A lone tryptophan, at the end of a helix lined with aliphatic side chains, was the landmark of the binding site on large ribosomal subunit protein bL12 from Thermus thermophilus.

The target had this sequence: ALDIERIKEELSQATVLELKQLIDALKEAWGVTAAAPVAVAAAPAAGAAAAPAEEKTEFDVILKEAGAKKLEVIKELRAITGLGLKEAKDLAEKGGPVKEGVSKQEAEEIKKKLEAVGAVVELK

The starting design, an 89-residue minibinder, had this one: SWRLRREVESQVRDFREIMRELMREVGDSEEDRRIKQIMGALSDVIVDMLYRAARRGDRRLVDELYGASDQFLDLGFALMEKARAARNQ

Co-folded model of the target and the binder:
């Protein structure tokens, strides 16, 4: 049993860097680091994701609703778009453009990823 | 300033909502309860740091703390996924 209030007092003296290091240490201690990196490289077509404003603006990927698995959708939206938490949560709740002006192939890949976690997605 | 404080309040509300949802997924073993206690304590610390930085108008520190909170959320998501995988065994 931990003295939670004492721990909170001590952690309040930490720098942001020290907090990040602790979070990484907890990931390792709780065994949640080994599998997570596999799903992260969601930008195998990094050229497309890194390319600014593609002239090939054929399709927009529109999130209609997040469905029952909102948390998974938020996680996928952060990976696909690079949005911060609030922006990804707002997008999941309100719906709207996830990616604009992408190829049909990329749009379908994004749609598949989001539908796999229960989202309703439209290509325009 | 007011705008920074309002922004942080909105971010904190969303952060706590998502963390609460993630921790519901983690399970109820003795080990899981200890994990939830630690996650709750860290969450409280990050929130307190955000509010203190916002009261000082320290935009740079707020942005750094948003980075830490994002990394902390990733830990929460990973814990949820581990718990779901264990249930699907």
């Amino acid at each position: 049993a931990l003295d939670i209030e004492r721990i909170k007092e001590e952690l309040s003296q930490a720098t942001v860097l020290e907090l990040k290091q602790l979070i990484d240490a907890l990931k390792e201690a709780w065994g949640v680091t080994a599998a997570a990196p596999v799903a992260v490289a969601a930008a195998p077509a990094a050229g497309a994701a890194a390319a600014p404003a593609e002239e090939k603006t054929e399709f927009d990927v529109i999130l209609k609703e997040a469905g029952a698995k909102k948390l998974e959708v938020i996680k996928e939206l952060r990976a696909i778009t690079g949005l911060g938490l609030k922006e990804a949560k707002d997008l999941a709740e309100k719906g709207g453009p996830v990616k604009e002006g992408v190829s049909k192939q990329e749009a379908e890949e994004i749609k598949k990823k989001l539908e796999a976690v229960g989202a309703v997605v439209e290509l325009k | 300033s007011w705008r920074l404080r309002r922004e942080v309040e909105s971010q904190v509300r969303d952060f706590r909502e998502i963390m609460r949802e993630l921790m519901r997924e983690v399970g109820d073993s003795e080990e899981d309860r200890r994990i939830k206690q630690i996650m709750g304590a860290l969450s409280d610390v990050i929130v307190d740091m955000l509010y203190r930085a916002a009261r000082r108008g320290d935009r740079r520190l707020v942005d750094e703390l948003y980075g830490a909170s994002d990394q902390f959320l990733d830990l929460g998501f990973a814990l949820m996924e581990k718990a779901r995988a264990a249930r699907n065994q």

Binder helices 2 and 3 gathered around that tryptophan, target W30, and covered the target's N-terminal helices. Helices 1 and 3 met a second patch, where target L71 and L85 lay among the basic residues K75, R78, K86 and K89. Each candidate was made from, and compared with, the template: the best design so far, initially the starting one. All structures and changes in binding described here were predicted by computation, and none was measured.

D14V+I18F+F77L was expected to leave the strength of the complex about unchanged. In helix 1, V14 exchanged the aspartate's salt bridges to target K86 and K89 for packing on those lysines and L85, while F18 kept target L71 and L85 but lost K89. In helix 3, L77 added target E72, but salt bridges to target R78 and K75 disappeared. Gains and losses may have cancelled, and the template stayed.

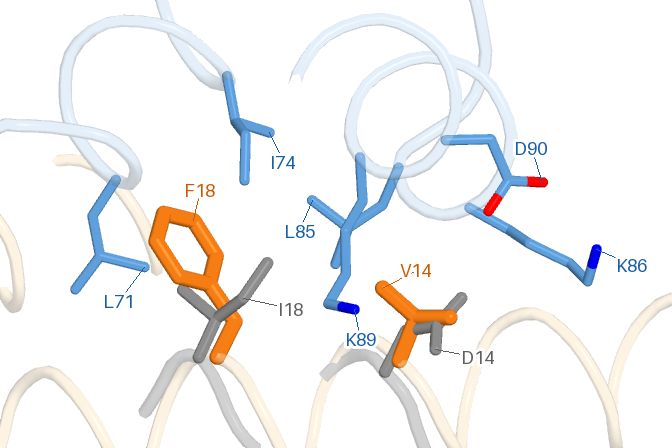
D14V and I18F beside target L71, L85, K86 and K89, with old side chains gray, new ones orange and target residues blue. These views use one predicted model apiece and draw its polar contacts as dashes; only those that persist from model to model count as bonds in the text.

For F77W+R84H, both in helix 3, the predicted verdict was neutral for binding. The larger ring of W77 retained target L71 and K75 and reached E72, whereas H84 only grazed that glutamate, with which the arginine had formed a salt bridge. Extra packing possibly offset the lost charge pair. Neither substitution was kept.

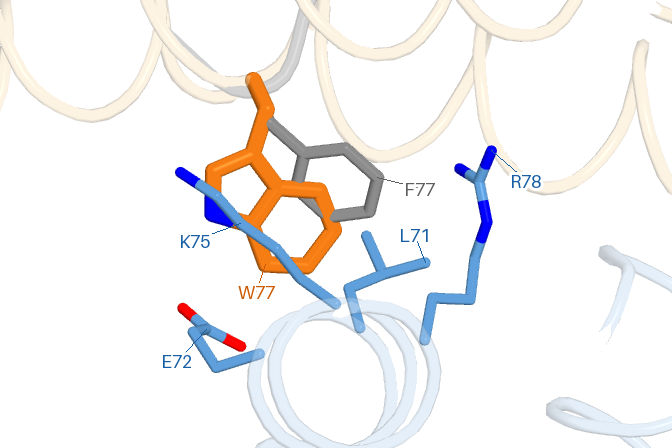
F77W among target L71, E72, K75 and R78.

Given D14V+E21K, the model expected improved binding, and this candidate became the template. V14 packed on target L85, K86 and K89 and removed a negative charge from beside target D90. K21 lay against target L71, as the glutamate had, and binder Q11 gained hydrogen bonds to target E87 and the K86 backbone. Valine plausibly suited the hydrocarbon stems of the lysines, but it had also appeared in a neutral candidate, so the credit belonged to the pair.

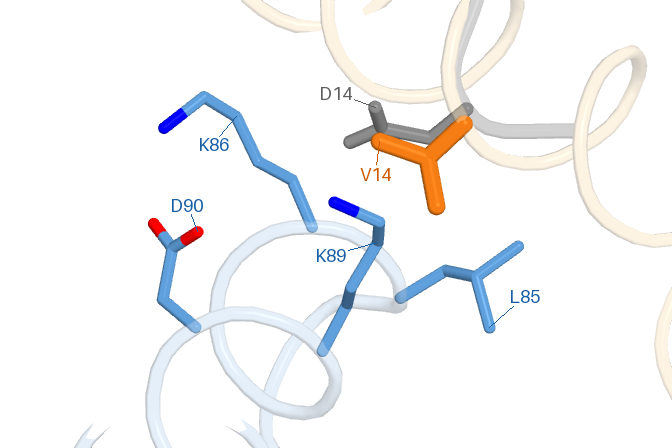
D14V facing target L85, K86, K89 and D90.

L75V+F77N was predicted to make little difference to the complex and was set aside. The shorter V75 held target K27 and W30 but no longer reached I23 or L26, and N77 gave up the phenylalanine's packing on target L71 and K75. Helix 1 picked up contacts with those last two residues, perhaps compensating for the retreat of helix 3.

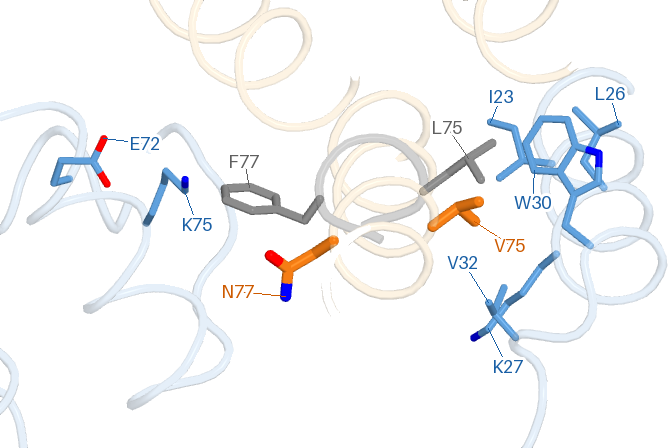
L75V and F77N with target I23, L26, K27, W30 and K75.

The candidate S10E+Q11T was computed to be destabilizing for binding and was dropped. E10 packed on target K86 as serine had. T11 lost the glutamine's hydrogen bonds to target K86 and E87 and merely brushed L85. Binder I18 also left target L71, and binder E17 approached the like charge of target E93. The cost could not be assigned to either substitution alone.

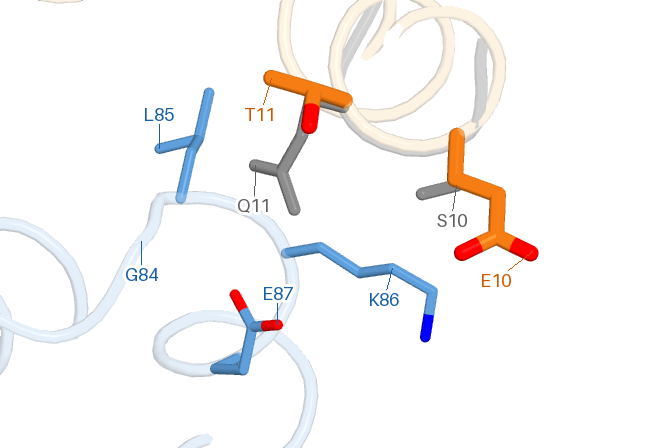
S10E and Q11T near target G84, L85, K86 and E87.

With Q11T+I18F+Q71A, the model expected essentially unaltered binding, and the template stood. T11 traded hydrogen bonds for packing on target L85. F18 touched only target L71, where isoleucine had also reached I74 and L85. In helix 3, A71 kept target I23 but surrendered hydrogen bonds to target D24 and the K20 backbone. Such bonds compete with water, which may be why losing them was tolerable here.

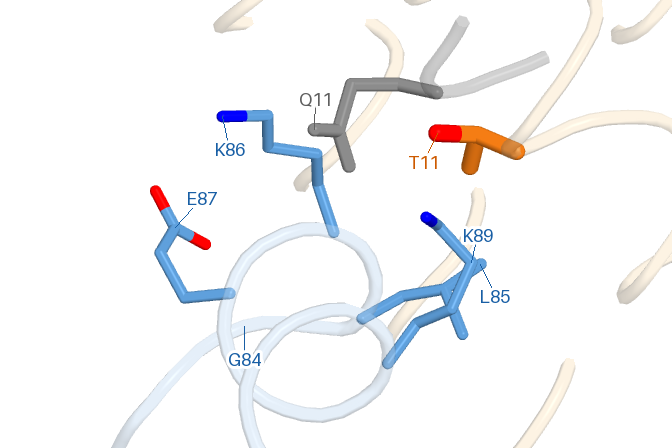
Q11T alongside target L85, K86 and E87.

V14H+A41W+R84H was expected to weaken the complex greatly and was discarded. H14 lost the valine's contact with target K89, and nearby binder Q11 lost its hydrogen bonds. In helix 2, W41 rested on target I4, whereas alanine had met K8. H84 reduced a salt bridge with target E72 to a hydrogen bond. Since R84H had been tolerated in other company, the polar ring at 14 or the bulk at 41 seemed likelier causes, though neither was isolated.

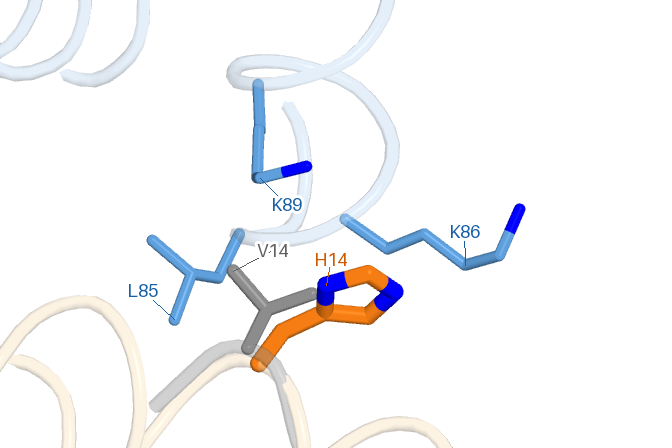
V14H against target L85, K86 and K89.

For I35V+L79Y, the predicted verdict was destabilizing, and the template was retained. Both positions still packed on target W30, and Y79 added V32, but binder I18 lost target L85 and binder Q71 lost its bond to the target K20 backbone. A smaller neighbour and a larger, more polar one may have fitted the tryptophan less closely, although the local contacts did not show this.

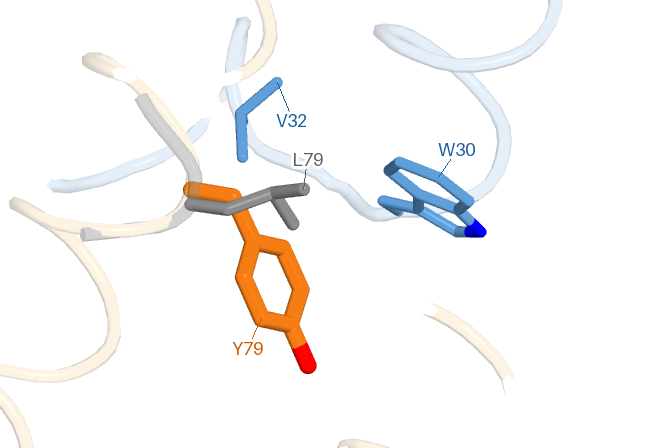
L79Y next to target W30 and V32.

Given E17Q+I38Y, binding was expected to remain much the same, and neither substitution was adopted. Q17 gave up a salt bridge and scarcely met target K89. Y38 packed on target L2 and W30 just as isoleucine had, suggesting that this helix 2 position had room for a ring without needing one.

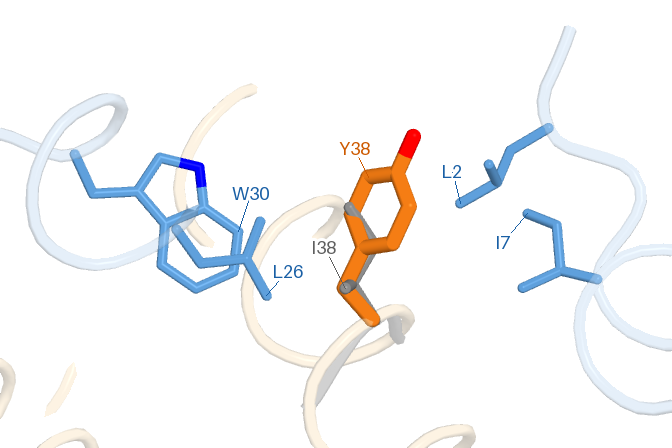
I38Y with target L2, I7, L26 and W30.

V45N+F72Y was predicted to leave the complex about as stable as before, so the template remained. N45 lost packing on target K8 but hydrogen-bonded to the backbone of target L11 and S12. Y72 made only glancing contact with target I23, on which phenylalanine had packed. The new backbone bonds may have made up for the poorer nonpolar contact.

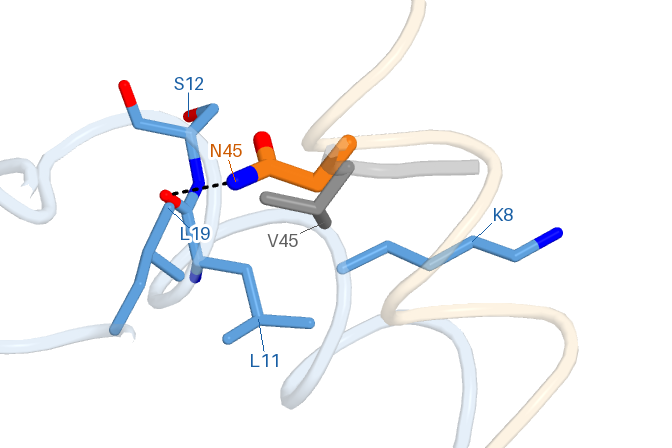
V45N near target K8, L11, S12 and L19.

The candidate Q11T+M49K+Q71A was computed to be stabilizing for binding and became the template. In helix 2, K49 preserved the methionine's packing on target S12 and L19 and added hydrogen bonds to the backbone of S12 and A14. T11 packed on target L85 and K86, and A71 on target I23, both without their former hydrogen bonds. Those two substitutions had been neutral alongside I18F, which pointed to M49K without strictly isolating it. Lysine offers a nonpolar stem and a charged tip, a plausible match for the free carbonyls at the end of a target helix.

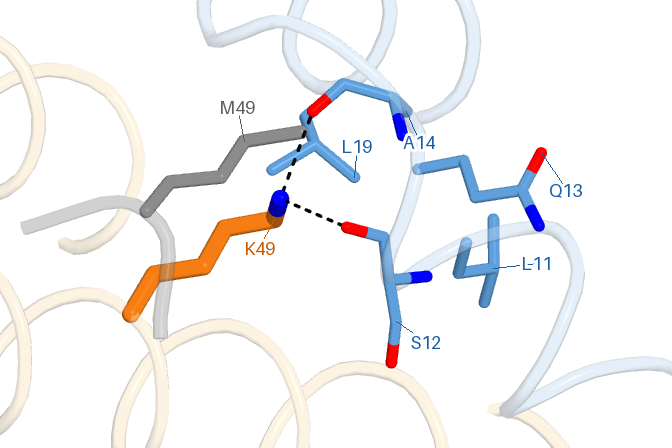
M49K beside target L11, S12, Q13, A14 and L19.

With L61W+D74A, the model expected sharply diminished binding, and the candidate was rejected. Binder position 61 hardly touched target V16 with either side chain. A74, however, lost the salt bridge to target R78, and packing on target L2 and K75 fell away elsewhere. The missing charge pair was an obvious suspect, but that bridge had also vanished in a neutral candidate, so the bulky tryptophan could have contributed.

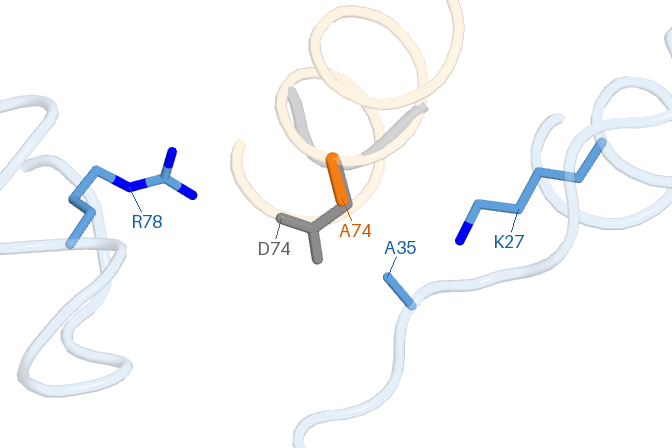
D74A with target K27, A35 and R78.

I18F+F72L was expected to strengthen the complex, and both substitutions entered the template. Where isoleucine had packed on target L71 and K75, F18 spanned L71, I74, K75 and L85. L72 maintained the contact with target I23. Fuller coverage of the hydrophobic patch was a reasonable explanation, though F18 had reached less of it in two neutral candidates. Its value seemed to depend on the surrounding sequence, and L72 may have shared in the gain.

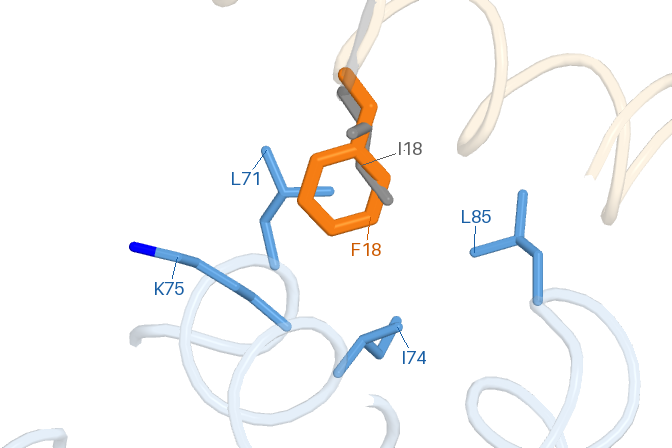
I18F among target L71, I74, K75 and L85.

For Q37V+A41W+V45S, all in helix 2, the predicted verdict was neutral, and none was carried forward. V37 let go of target I4, while W41 left target K8 to lie across L2, I4 and I7. S45 also lost target K8 but bonded to the L11 backbone. Tryptophan at 41 could therefore be accommodated, perhaps helped here by smaller neighbours.

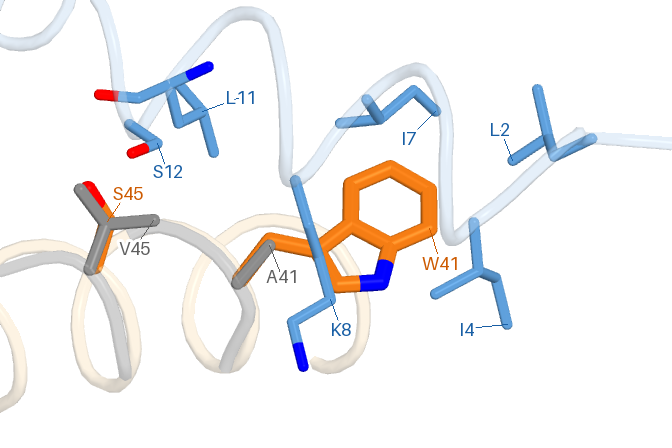
A41W and V45S along target L2, I4, I7, K8 and L11.

Given A71V+L72M, the model expected no appreciable change in binding, and the template stayed. V71 added target K20 to its contact with I23, and M72 packed on that isoleucine as leucine had. This part of helix 3 appeared to accept several nonpolar shapes about equally.

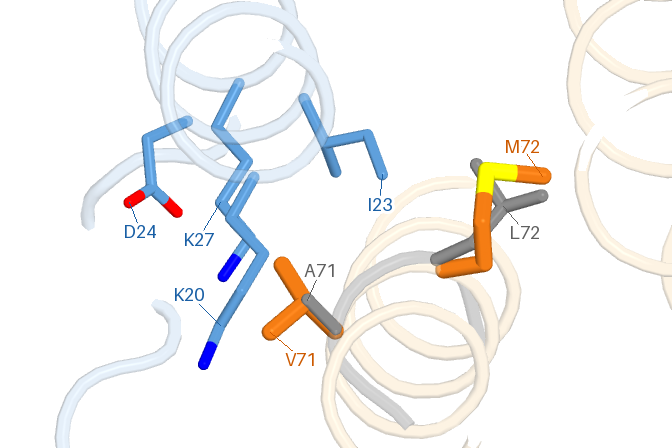
A71V and L72M facing target K20, I23, D24 and K27.

T11Q+F18I+K49M, which restored three starting residues, was predicted to weaken the complex severely and was not kept. Q11 recovered its hydrogen bonds to target K86 and E87, but I18 lost target K75, and M49 could not bond to the backbone of target S12 and A14. Binder E7 also lost a salt bridge to target K86. The recovered bonds apparently could not replace what the ring and the lysine had supported.

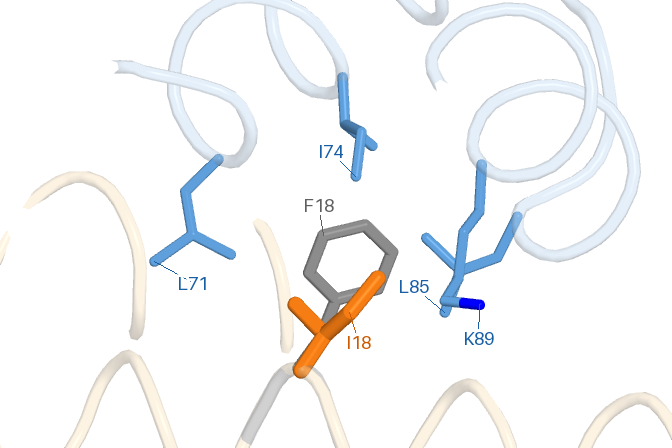
F18I near target L71, I74, L85 and K89, with the old binder superimposed on the new pose.

The candidate F18I+K49M+S69Q was computed to be destabilizing for binding and was set aside. I18 fell short of target I74 and L85, M49 again lacked the backbone bonds, and Q69, at a position previously without stable contact, only skimmed target L85. The two reversions shared with the preceding candidate reinforced the case for F18 and K49 together.

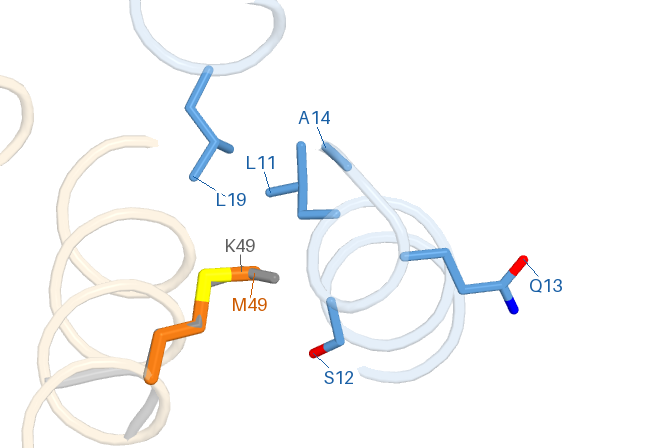
K49M beside target S12, A14 and L19.

With F18I+L73G, the model expected greatly diminished binding, and the template stood. I18 lost target I74 and K75, while G73 removed the leucine's packing on target R78 and L85. Binder V14 and F15 also parted from target L85. Uncovering that leucine probably contributed, and glycine may additionally have loosened helix 3.

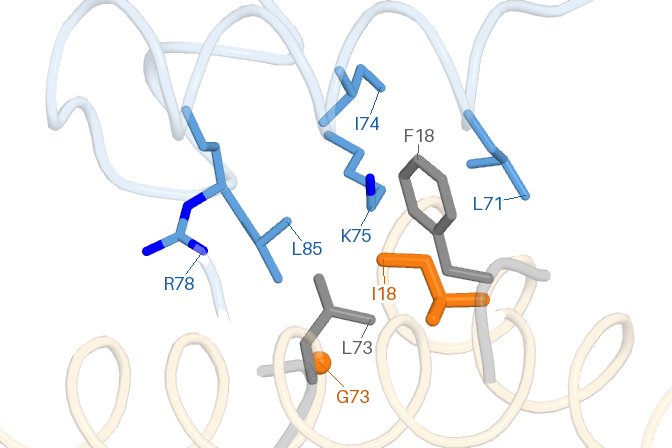
F18I and L73G with target L71, I74, K75, R78 and L85.

V45D+L79F+K82L was expected to weaken the complex and was not adopted. D45 bonded to the target S12 backbone but lost K8. F79 kept target W30 and added V32, while L82 forfeited the lysine's hydrogen bond to the W30 backbone. Uncharged polar residues had been tolerated at 45, so a charge against target L11 may have been costly, although the changes around the tryptophan could equally have been responsible.

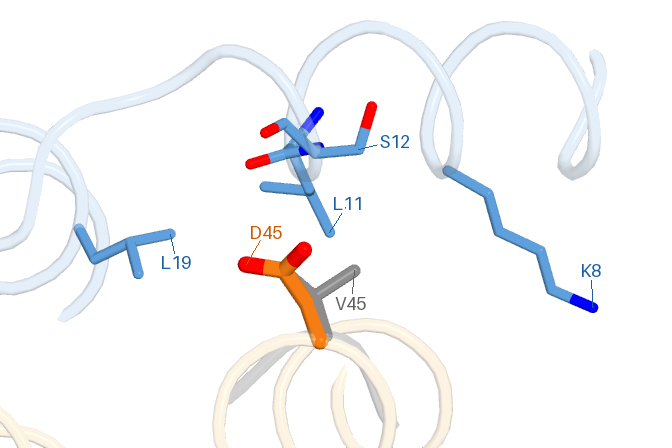
V45D near target K8, L11, S12 and L19.

The best design overall carried Q11T+D14V+I18F+E21K+M49K+Q71A+F72L. It was predicted to bind far better than the starting design, and its interface was modelled with confidence.

Its sequence was: SWRLRREVESTVRVFREFMRKLMREVGDSEEDRRIKQIMGALSDVIVDKLYRAARRGDRRLVDELYGASDALLDLGFALMEKARAARNQ

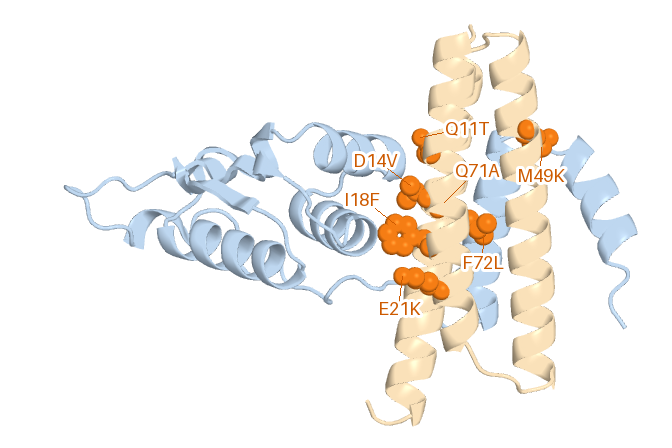
The whole final complex, with the target pale blue, the binder pale orange and the side chains that differ from the start as orange spheres.

The predictions favored a binder that covered both hydrophobic regions and placed polar groups at their edges. Around target L71, I74 and L85, this meant valine at binder position 14, phenylalanines at 15 and 18, and leucine at 73, bordered by binder D70 and D74 paired with target R78 and binder E7 paired with target K86. Around target W30, it meant nonpolar side chains at 35, 38, 39, 75 and 79, with binder K82 bonding to the backbone. At 49, lysine was favored for packing on target L19 while reaching the backbone of S12 and A14. Binder positions 38, 71, 72 and 77 allowed more variety, and 45 accepted small uncharged residues.

Because substitutions came in groups, the cautions remained inferences. The predictions argued against returning F18 and K49 to isoleucine and methionine, or stripping the side chains from 73 and 74. They also disfavored candidates with histidine at 14, an acid at 10 or 45, or an aromatic ring at 79 beside the target's tryptophan.